The target is a cold-shock protein from Stenotrophomonas.

Target sequence: MADTGLFLLSDVFGQEDDSGRLLQVTQVVCRCLECSCRFTGRPNEGLIDLPGGAILSCPKCPNRQAISLARFADFLQKNV

Starting antibody Fv, numbered sequentially along each chain: VH: EVKLLESGGGLVQPGGSQKLSCAASGFTFSSYQMSWVRQAPGKGLEWIGEISPLGGTTNYTPSLKDKFIISRDNAKNTLYLQMSKVRSEDTALYYCARDDDKGMDYWGQGTTLTVSS VL: DIVMTQAAFSNPVTLGTSASISCRSSKSLTLSNGISVLYWYLQKPGQSPQLLIYQGSKRASGVPDRFSSSGSGTDFTLRISRVEAEDVGVYYCAQDLQLPLTFGGGTKLEIK

Modelled complex:
């Protein structure tokens, strides 16, 4: 698991290019560190796609964080 | 008043299949994660798995994920547990529970599955 | 998997006195924000489980203030002041930090 300061990440899923470089995050299994809500972020359901990253948004409280693709990729490297 | 009522238990032969239901009332069913928990005779509680409010995500105890399928029908306010390839160790009382982000705050009375030879 | 450990029995208690039930986890359950992802459930004889404590120390709706939980990290204690006859049953701790969710083996509270 990886602590972003606002969310605790348990798993990350995304699309990669042919070289294995992460292009887009499509699903994040996580916990909000403000209200402790455990949820799965998906497009239009707590995960907002951005150029070069994504926003996680807690479904139970206003907590949200923009996280870079590089940071998601670092999680995948350490938790594979 | 929040109510959960499990049904569909009974006697099943080893290797067989069974589908349990959990009828919900007294709350907005589609707003809540739901969980299944079982209790073998004389034993403690074992978490089976969970399903997100809209059904998009399911999670299971790893040893059960190839045998058990959790689903829900929000139009019918009903949670399901489809079991396959059952064995004698699956004999238990099966509870459904409403899963608030603050814990499993309401439980049904349970339905008994008995797996016999 | 996170292992939750409880003794199977508490010492029998006299009505109106206090009881304590211990729970230990194989990993720390305390988040960086100070919240412990630790829950207590009571199963009275012949009944379904009911939630008592969530997030380490918060009482669920309708739970009397004579129930309290303390601890952090790997060690947690449920305390019941002024034990009543209706408090008899099996007390389970549980964690929701890491899937699969796991329960302790349960601790039976008995009245003298």
């Amino acid at each position: 698991m990886a602590d972003t300061g606002l969310f605790l990440l348990s798993d990350v899923f995304g699309q990669e290019d042919d070289s294995g470089r992460l292009l887009q995050v499509t699903q994040v299994v996580c916990r909000c560190l403000e209200c402790s809500c455990r949820f799965t972020g998906r497009p239009n359901e707590g995960l907002i796609d951005l150029p070069g990253g994504a926003i996680l948004s807690c479904p139970k409280c206003p907590n949200r964080q923009a996280i870079s693709l590089a940071r998601f990729a670092d999680f995948l490297q350490k938790n594979v | 008043e929040v109510k959960l009522l499990e049904s569909g238990g009974g006697l099943v032969q080893p290797g067989g299949s069974q589908k349990l239901s959990c009828a919900a009332s007294g709350f907005t069913f589609s707003s809540y994660q739901m969980s299944w928990v079982r209790q073998a005779p004389g034993k403690g509680l074992e978490w089976i798995g969970e399903i997100s409010p809209l059904g998009g995500t399911t999670n299971y105890t790893p040893s059960l994920k190839d045998k058990f399928i959790i689903s829900r029908d929000n139009a019918k306010n009903t949670l399901y547990l489809q079991m396959s390839k059952v064995r004698s160790e699956d004999t238990a009382l099966y509870y459904c529970a409403r899963d608030d982000d603050k814990g499993m705050d309401y439980w049904g009375q349970g339905t008994t599955l008995t797996v016999s030879s | 998997d996170i292992v939750m450990t409880q003794a199977a029995f508490s010492n029998p208690v006299t009505l109106g006195t206090s009881a304590s039930i211990s729970c230990r986890s194989s990993k720390s359950l305390t988040l960086s924000n100070g919240i412990s992802v630790l829950y207590w459930y009571l199963q009275k004889p012949g009944q379904s489980p009911q939630l008592l404590i969530y997030q380490g120390s918060k009482r669920a709706s309708g739970v009397p203030d004579r129930f309290s939980s303390s601890g952090s990290g790997t060690d947690f204690t449920l305390r019941i002041s002024r034990v009543e006859a209706e408090d008899v049953g099996v007390y389970y701790c549980a964690q929701d930090l890491q899937l699969p969710l796991t329960f302790g083996g349960g601790t039976k509270l008995e009245i003298k």

All structures and binding changes described here are computed predictions, not measurements.

## Variant 1

Light-chain L31I and D96F produce far looser predicted binding than the starting design, which is the first template. In the template, light-chain Leu31 in CDR-L1 rests against target Arg31 and Leu33, while light-chain Asp96 in CDR-L3 forms a salt bridge with target Arg38. Phenylalanine cannot supply that charge, a plausible cause of the loss, but the variant yields no reliable bound structure to inspect.

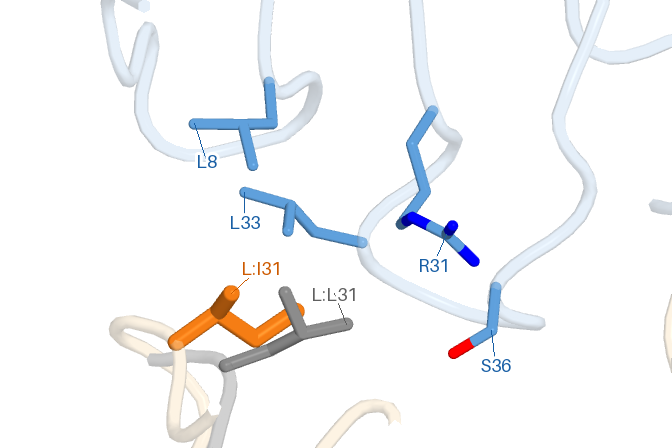
Light-chain L31I beside target Leu8, Arg31, Leu33 and Ser36, with the old side chain gray, the new one orange and target residues blue. These views use one predicted model apiece and draw its polar contacts as dashes; the text goes by what most predictions agree on, which may be fewer bonds.

## Variant 2

Computationally, the binder carrying heavy-chain S52Y and light-chain V37Q binds less favorably than the template. The CDR-H2 tyrosine reaches target Phe39 and Thr40, where serine has no stable contact, and the CDR-L1 glutamine adds a hydrogen bond to target Arg31. However, other binder residues lose contacts with target Thr40, Lys60 and Cys35, suggesting that the larger side chains disturb the surrounding fit.

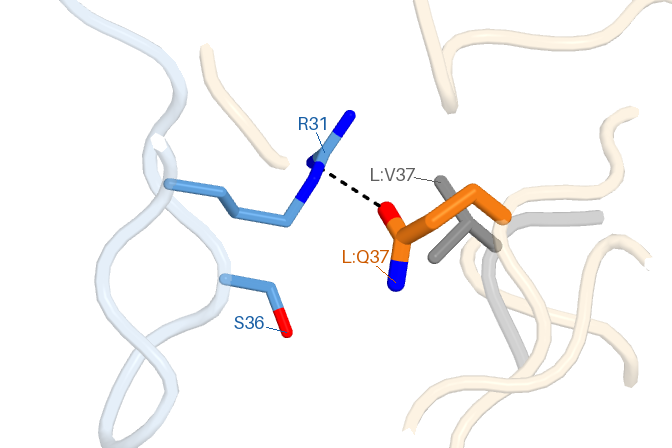
Light-chain V37Q with target Arg31 and Ser36.

## Variant 3

After heavy-chain G56S and D101N, predicted binding improves. In CDR-H2, glycine only grazes target Arg42, whereas serine lies against it, hydrogen-bonds to it through the backbone and also bonds to target Glu45. In CDR-H3, the neutral asparagine retains aspartate's contacts with target Cys37 and Lys60 and adds Cys35. Either edit could account for the gain, and both enter the template.

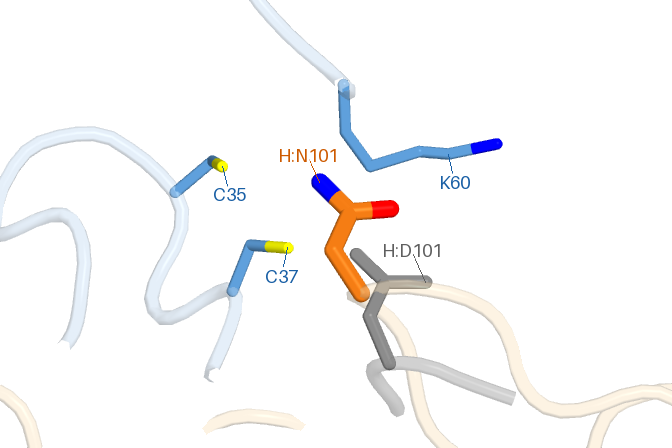
Heavy-chain D101N with target Cys35, Cys37 and Lys60.

## Variant 4

Engineered into the template, light-chain L31V and V37Q greatly loosen modelled binding. The shorter valine at position 31 leaves target Arg31 for target Leu8 and Leu33, and the glutamine replaces packing against that arginine with a hydrogen bond. Some contacts form elsewhere, but CDR-H2 loses several with target Arg42 and Glu45. Nonpolar support for target Arg31 may help position the whole Fv.

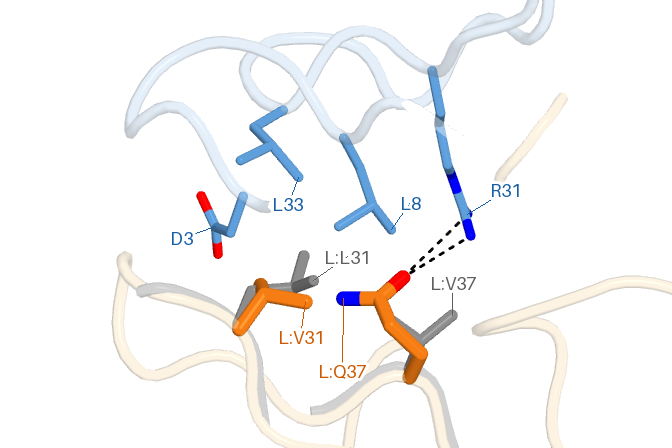
Light-chain L31V and V37Q with target Asp3, Leu8, Arg31 and Leu33, the old binder overlaid on the new pose.

## Variant 5

The variant with heavy-chain E50D and S56K underperforms the template in predicted binding. Both sites lie in CDR-H2. The aspartate keeps the salt bridge to target Arg38, and the lysine replaces serine's hydrogen bond to target Glu45 with a salt bridge. Elsewhere, heavy-chain Asp100 and Asn101 lose their hold on target Lys60, perhaps because accommodating a shorter acid and a longer base shifts the binder.

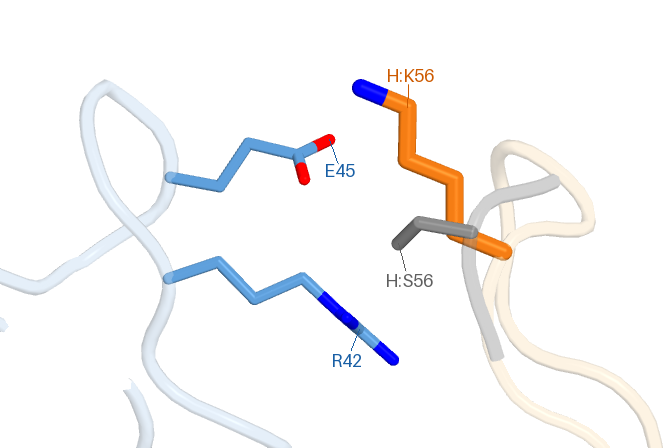
Heavy-chain S56K with target Arg42 and Glu45.

## Variant 6

Compared with the template, light-chain S32G and N33D produce much looser computed binding. In the template's CDR-L1, Ser32 hydrogen-bonds to target Asp3 and Asn33 to the backbone of target Leu33. Glycine removes the hydroxyl, and aspartate replaces a hydrogen-bond donor with a negative charge. Both bonds are probably lost, although the modelled complex is too uncertain to confirm this.

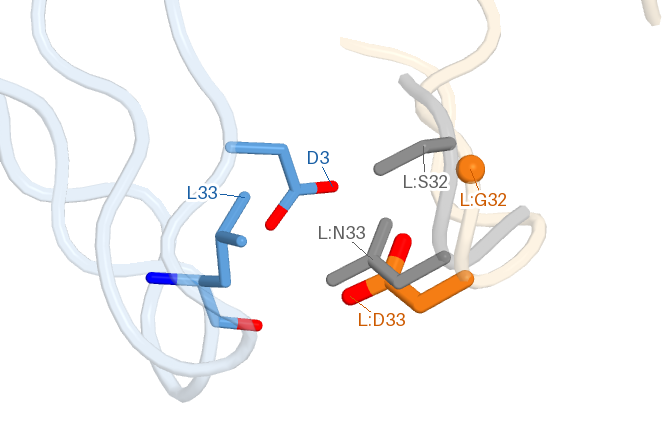
Light-chain S32G and N33D with target Asp3 and Leu33.

## Variant 7

Computationally, the binder carrying heavy-chain Q33Y and light-chain S32H binds more favorably than the template. The CDR-H1 glutamine only brushes target Arg38, whereas tyrosine settles against target Pro59 and Lys60, whose aliphatic carbons suit an aromatic ring. Histidine keeps serine's hydrogen bond to target Asp3 and adds contact with target Leu8. CDR-H2 also gains hydrogen bonds to target Glu45, though heavy-chain Asp100 loses its salt bridge to target Lys60. Both edits are carried forward.

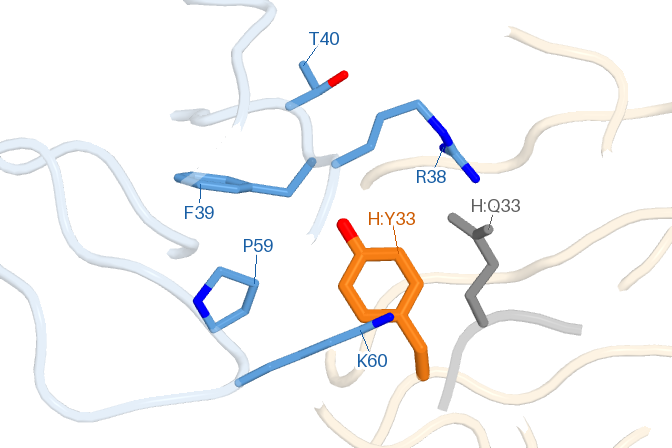
Heavy-chain Q33Y with target Arg38, Phe39, Thr40, Pro59 and Lys60.

## Variant 8

After light-chain H32T and L99Q, predicted binding falls sharply below that of the template. Threonine scarcely reaches target Asp3, giving up histidine's hydrogen bond there and its contact with target Leu8. In CDR-L3, glutamine still lies against target Arg38 but offers a more polar surface than leucine. The lost histidine contacts are the more visible cost, though either edit may contribute.

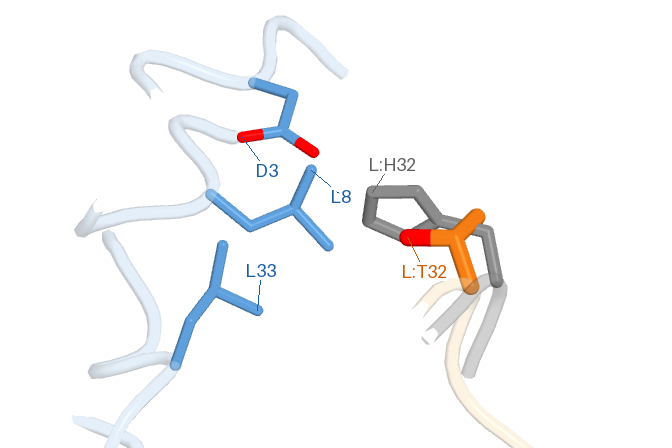
Light-chain H32T with target Asp3, Leu8 and Leu33.

## Variant 9

The variant with light-chain H32T and P100W underperforms the template by a wide margin in modelled binding. Threonine again forfeits the histidine's interactions. In CDR-L3, proline has no lasting target contact, and the bulky tryptophan only skims target Arg38, while neighboring light-chain Leu99 trades its packing on that arginine for a backbone hydrogen bond. The repeated loss with H32T suggests that the histidine matters, without isolating its effect.

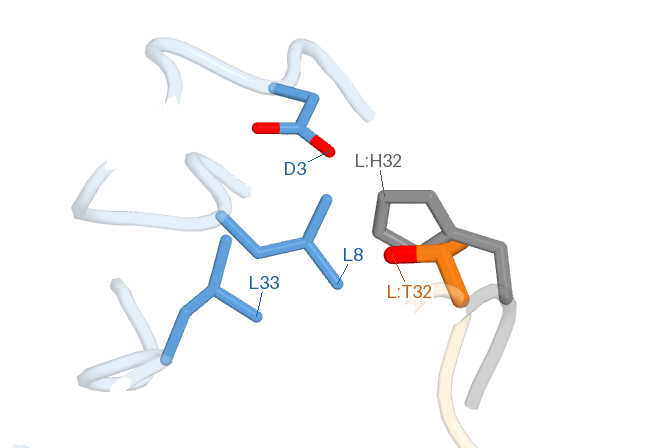
Light-chain H32T beside target Asp3, Leu8 and Leu33.

## Variant 10

Light-chain L31Q and V37E produce far looser predicted binding than the template. The original leucine and valine both press against target Arg31, and their polar replacements give no dependable pose. Although glutamate could in principle pair with arginine, the result suggests that this part of CDR-L1 serves better as a nonpolar surface.

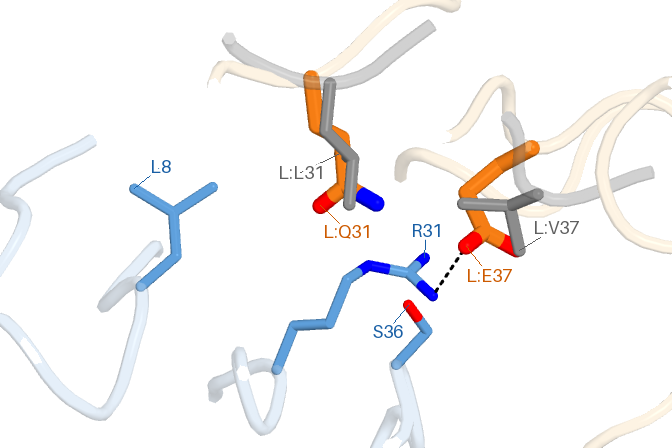
Light-chain L31Q and V37E with target Leu8, Arg31 and Ser36.

## Variant 11

Computationally, the binder carrying heavy-chain T57D and light-chain L31R binds much less favorably than the template. The CDR-H2 edit replaces a threonine that hydrogen-bonds to target Arg42, and the CDR-L1 edit puts a positive charge where leucine meets target Arg31. Repulsion between the two position-31 arginines is plausible, but the binder cannot be placed with enough confidence to check.

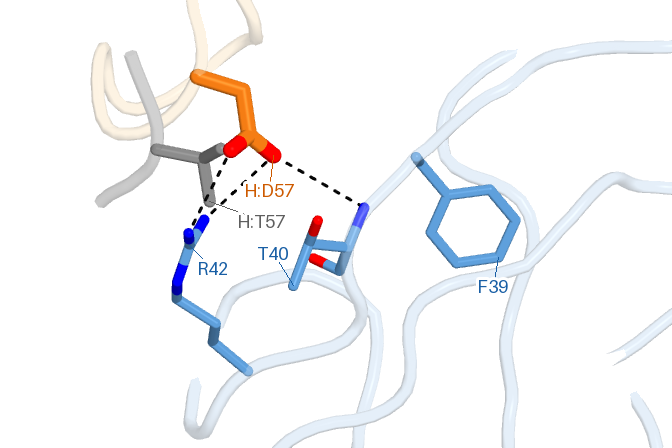
Heavy-chain T57D with target Phe39, Thr40 and Arg42.

## Variant 12

With heavy-chain D99E and light-chain L29I, predicted binding improves on the template. In CDR-H3, glutamate keeps aspartate's salt bridge to target Lys60 and, being one methylene longer, also packs against it. Light-chain position 29 makes no steady target contact in either form, though it could influence the shape of CDR-L1. Light-chain Gln55 gains contacts with target Glu34 and Cys35, while light-chain Val37 loses its packing on target Arg31. Both edits join the template.

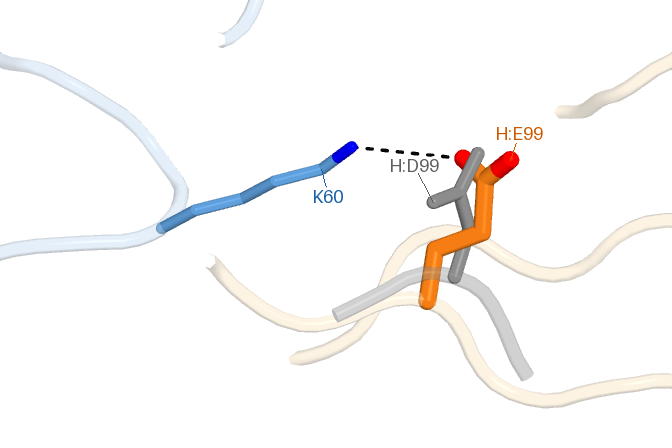
Heavy-chain D99E with target Lys60.

## Variant 13

Introduced into the template, heavy-chain S52R and light-chain N33S are predicted to loosen binding greatly. Heavy-chain Ser52 hydrogen-bonds to target Glu45, whereas light-chain Asn33 now has only marginal contact with target Leu33. No trustworthy complex emerges. Arginine may be too large for this CDR-H2 site despite its complementary charge, consistent with the loss in the variant carrying tyrosine there.

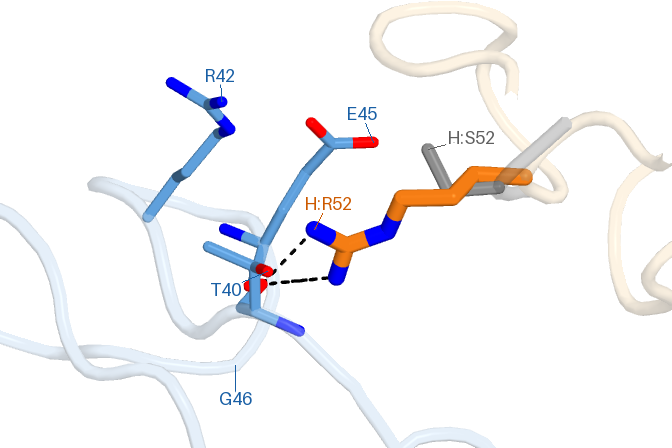
Heavy-chain S52R with target Thr40, Arg42, Glu45 and Gly46.

## Variant 14

The variant with heavy-chain L54H and light-chain D96S falls far short of the template in computed binding. In CDR-H2, histidine reproduces leucine's contacts with target Glu45. The serine keeps the backbone hydrogen bond to target Arg31 but loses both the salt bridge and the packing with target Arg38. The missing acid is the likelier cause, in line with the variant carrying D96F.

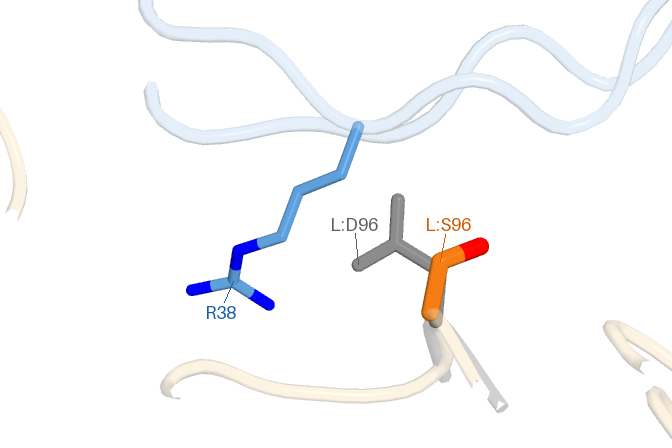
Light-chain D96S with target Arg38.

## Variant 15

Light-chain I35T and L97F produce predicted binding roughly equivalent to that of the template. In CDR-L1, isoleucine and threonine alike make only glancing contact with target Ser36. In CDR-L3, position 97 bonds to target Arg31 through its backbone, which probably explains why a different side chain is tolerated. The template stays unchanged.

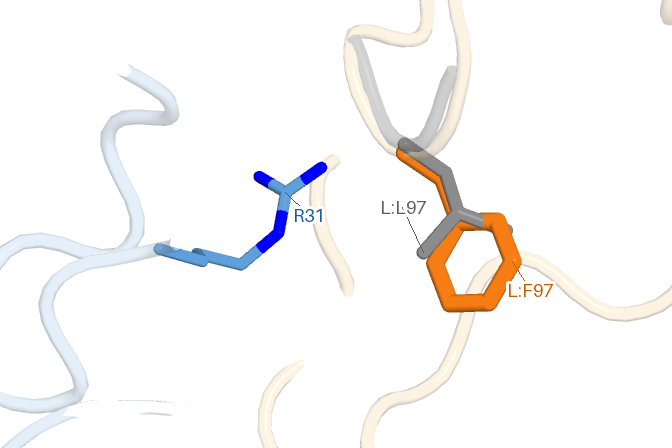
Light-chain L97F with target Arg31.

## Variant 16

Computationally, the binder carrying heavy-chain D100E and N101Q binds far less favorably than the template. Each edit lengthens a CDR-H3 side chain by one methylene. Position 100 remains at the fringe of target Lys60, while the glutamine keeps contact with target Cys35 but loses the lysine. These modest contact changes do not fully explain so large a drop.

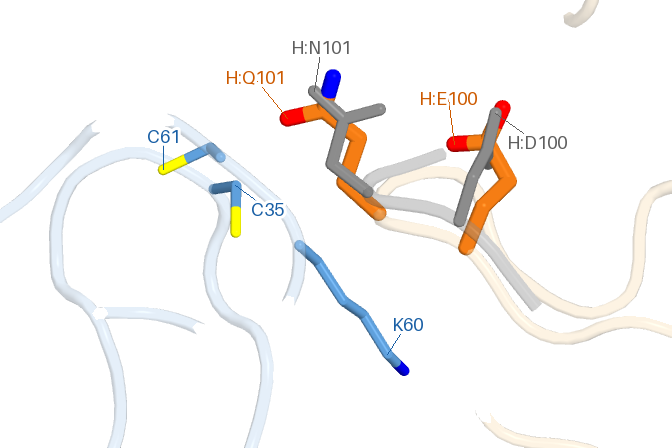
Heavy-chain N101Q and D100E with target Cys35, Lys60 and Cys61.

## Final design

Variant 12 is the best design overall, with predicted binding far better than that of the starting Fv and a confidently modelled interface. It carries heavy-chain Q33Y, G56S, D99E and D101N, and light-chain L29I and S32H.

Final sequence: VH: EVKLLESGGGLVQPGGSQKLSCAASGFTFSSYYMSWVRQAPGKGLEWIGEISPLGSTTNYTPSLKDKFIISRDNAKNTLYLQMSKVRSEDTALYYCAREDNKGMDYWGQGTTLTVSS VL: DIVMTQAAFSNPVTLGTSASISCRSSKSITLHNGISVLYWYLQKPGQSPQLLIYQGSKRASGVPDRFSSSGSGTDFTLRISRVEAEDVGVYYCAQDLQLPLTFGGGTKLEIK

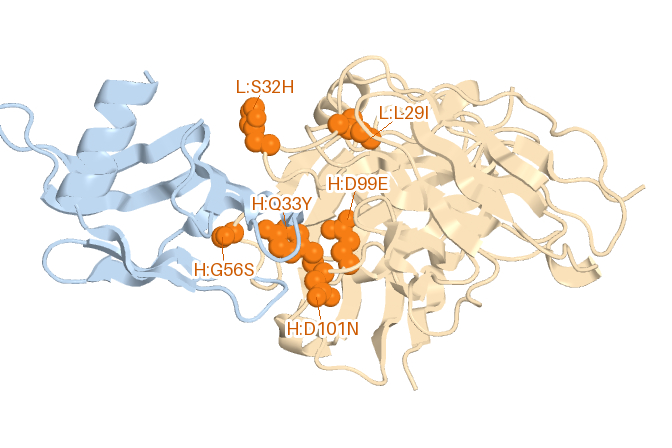
The final complex, with the target pale blue, the binder pale orange and side chains that differ from the start as orange spheres.

## What the predictions favor

Because the edits come in pairs, preferences at single positions are inferences. The predictions favor a binder that meets the target's basic residues with both charge and packing. Target Arg38 takes acids at heavy-chain 50 and light-chain 96, with light-chain Leu99 alongside. Target Lys60 takes glutamate at heavy-chain 99, flanked by heavy-chain Tyr33 and Asn101. Target Arg31 is best served by light-chain Leu31 and backbone hydrogen bonds from CDR-L3.

Around these sites, the predictions favor small hydroxyl side chains at heavy-chain 52, 56 and 57, facing target Arg42 and Glu45, and histidine at light-chain 32, facing target Asp3 and Leu8. Light-chain Gln55 supplies an amide that bonds to target Glu34 through Ser36. The predictions disfavor removing the acid at light-chain 96, replacing light-chain Leu31, making light-chain 37 polar, adding bulk at heavy-chain 52, and lengthening heavy-chain 100 and 101 together.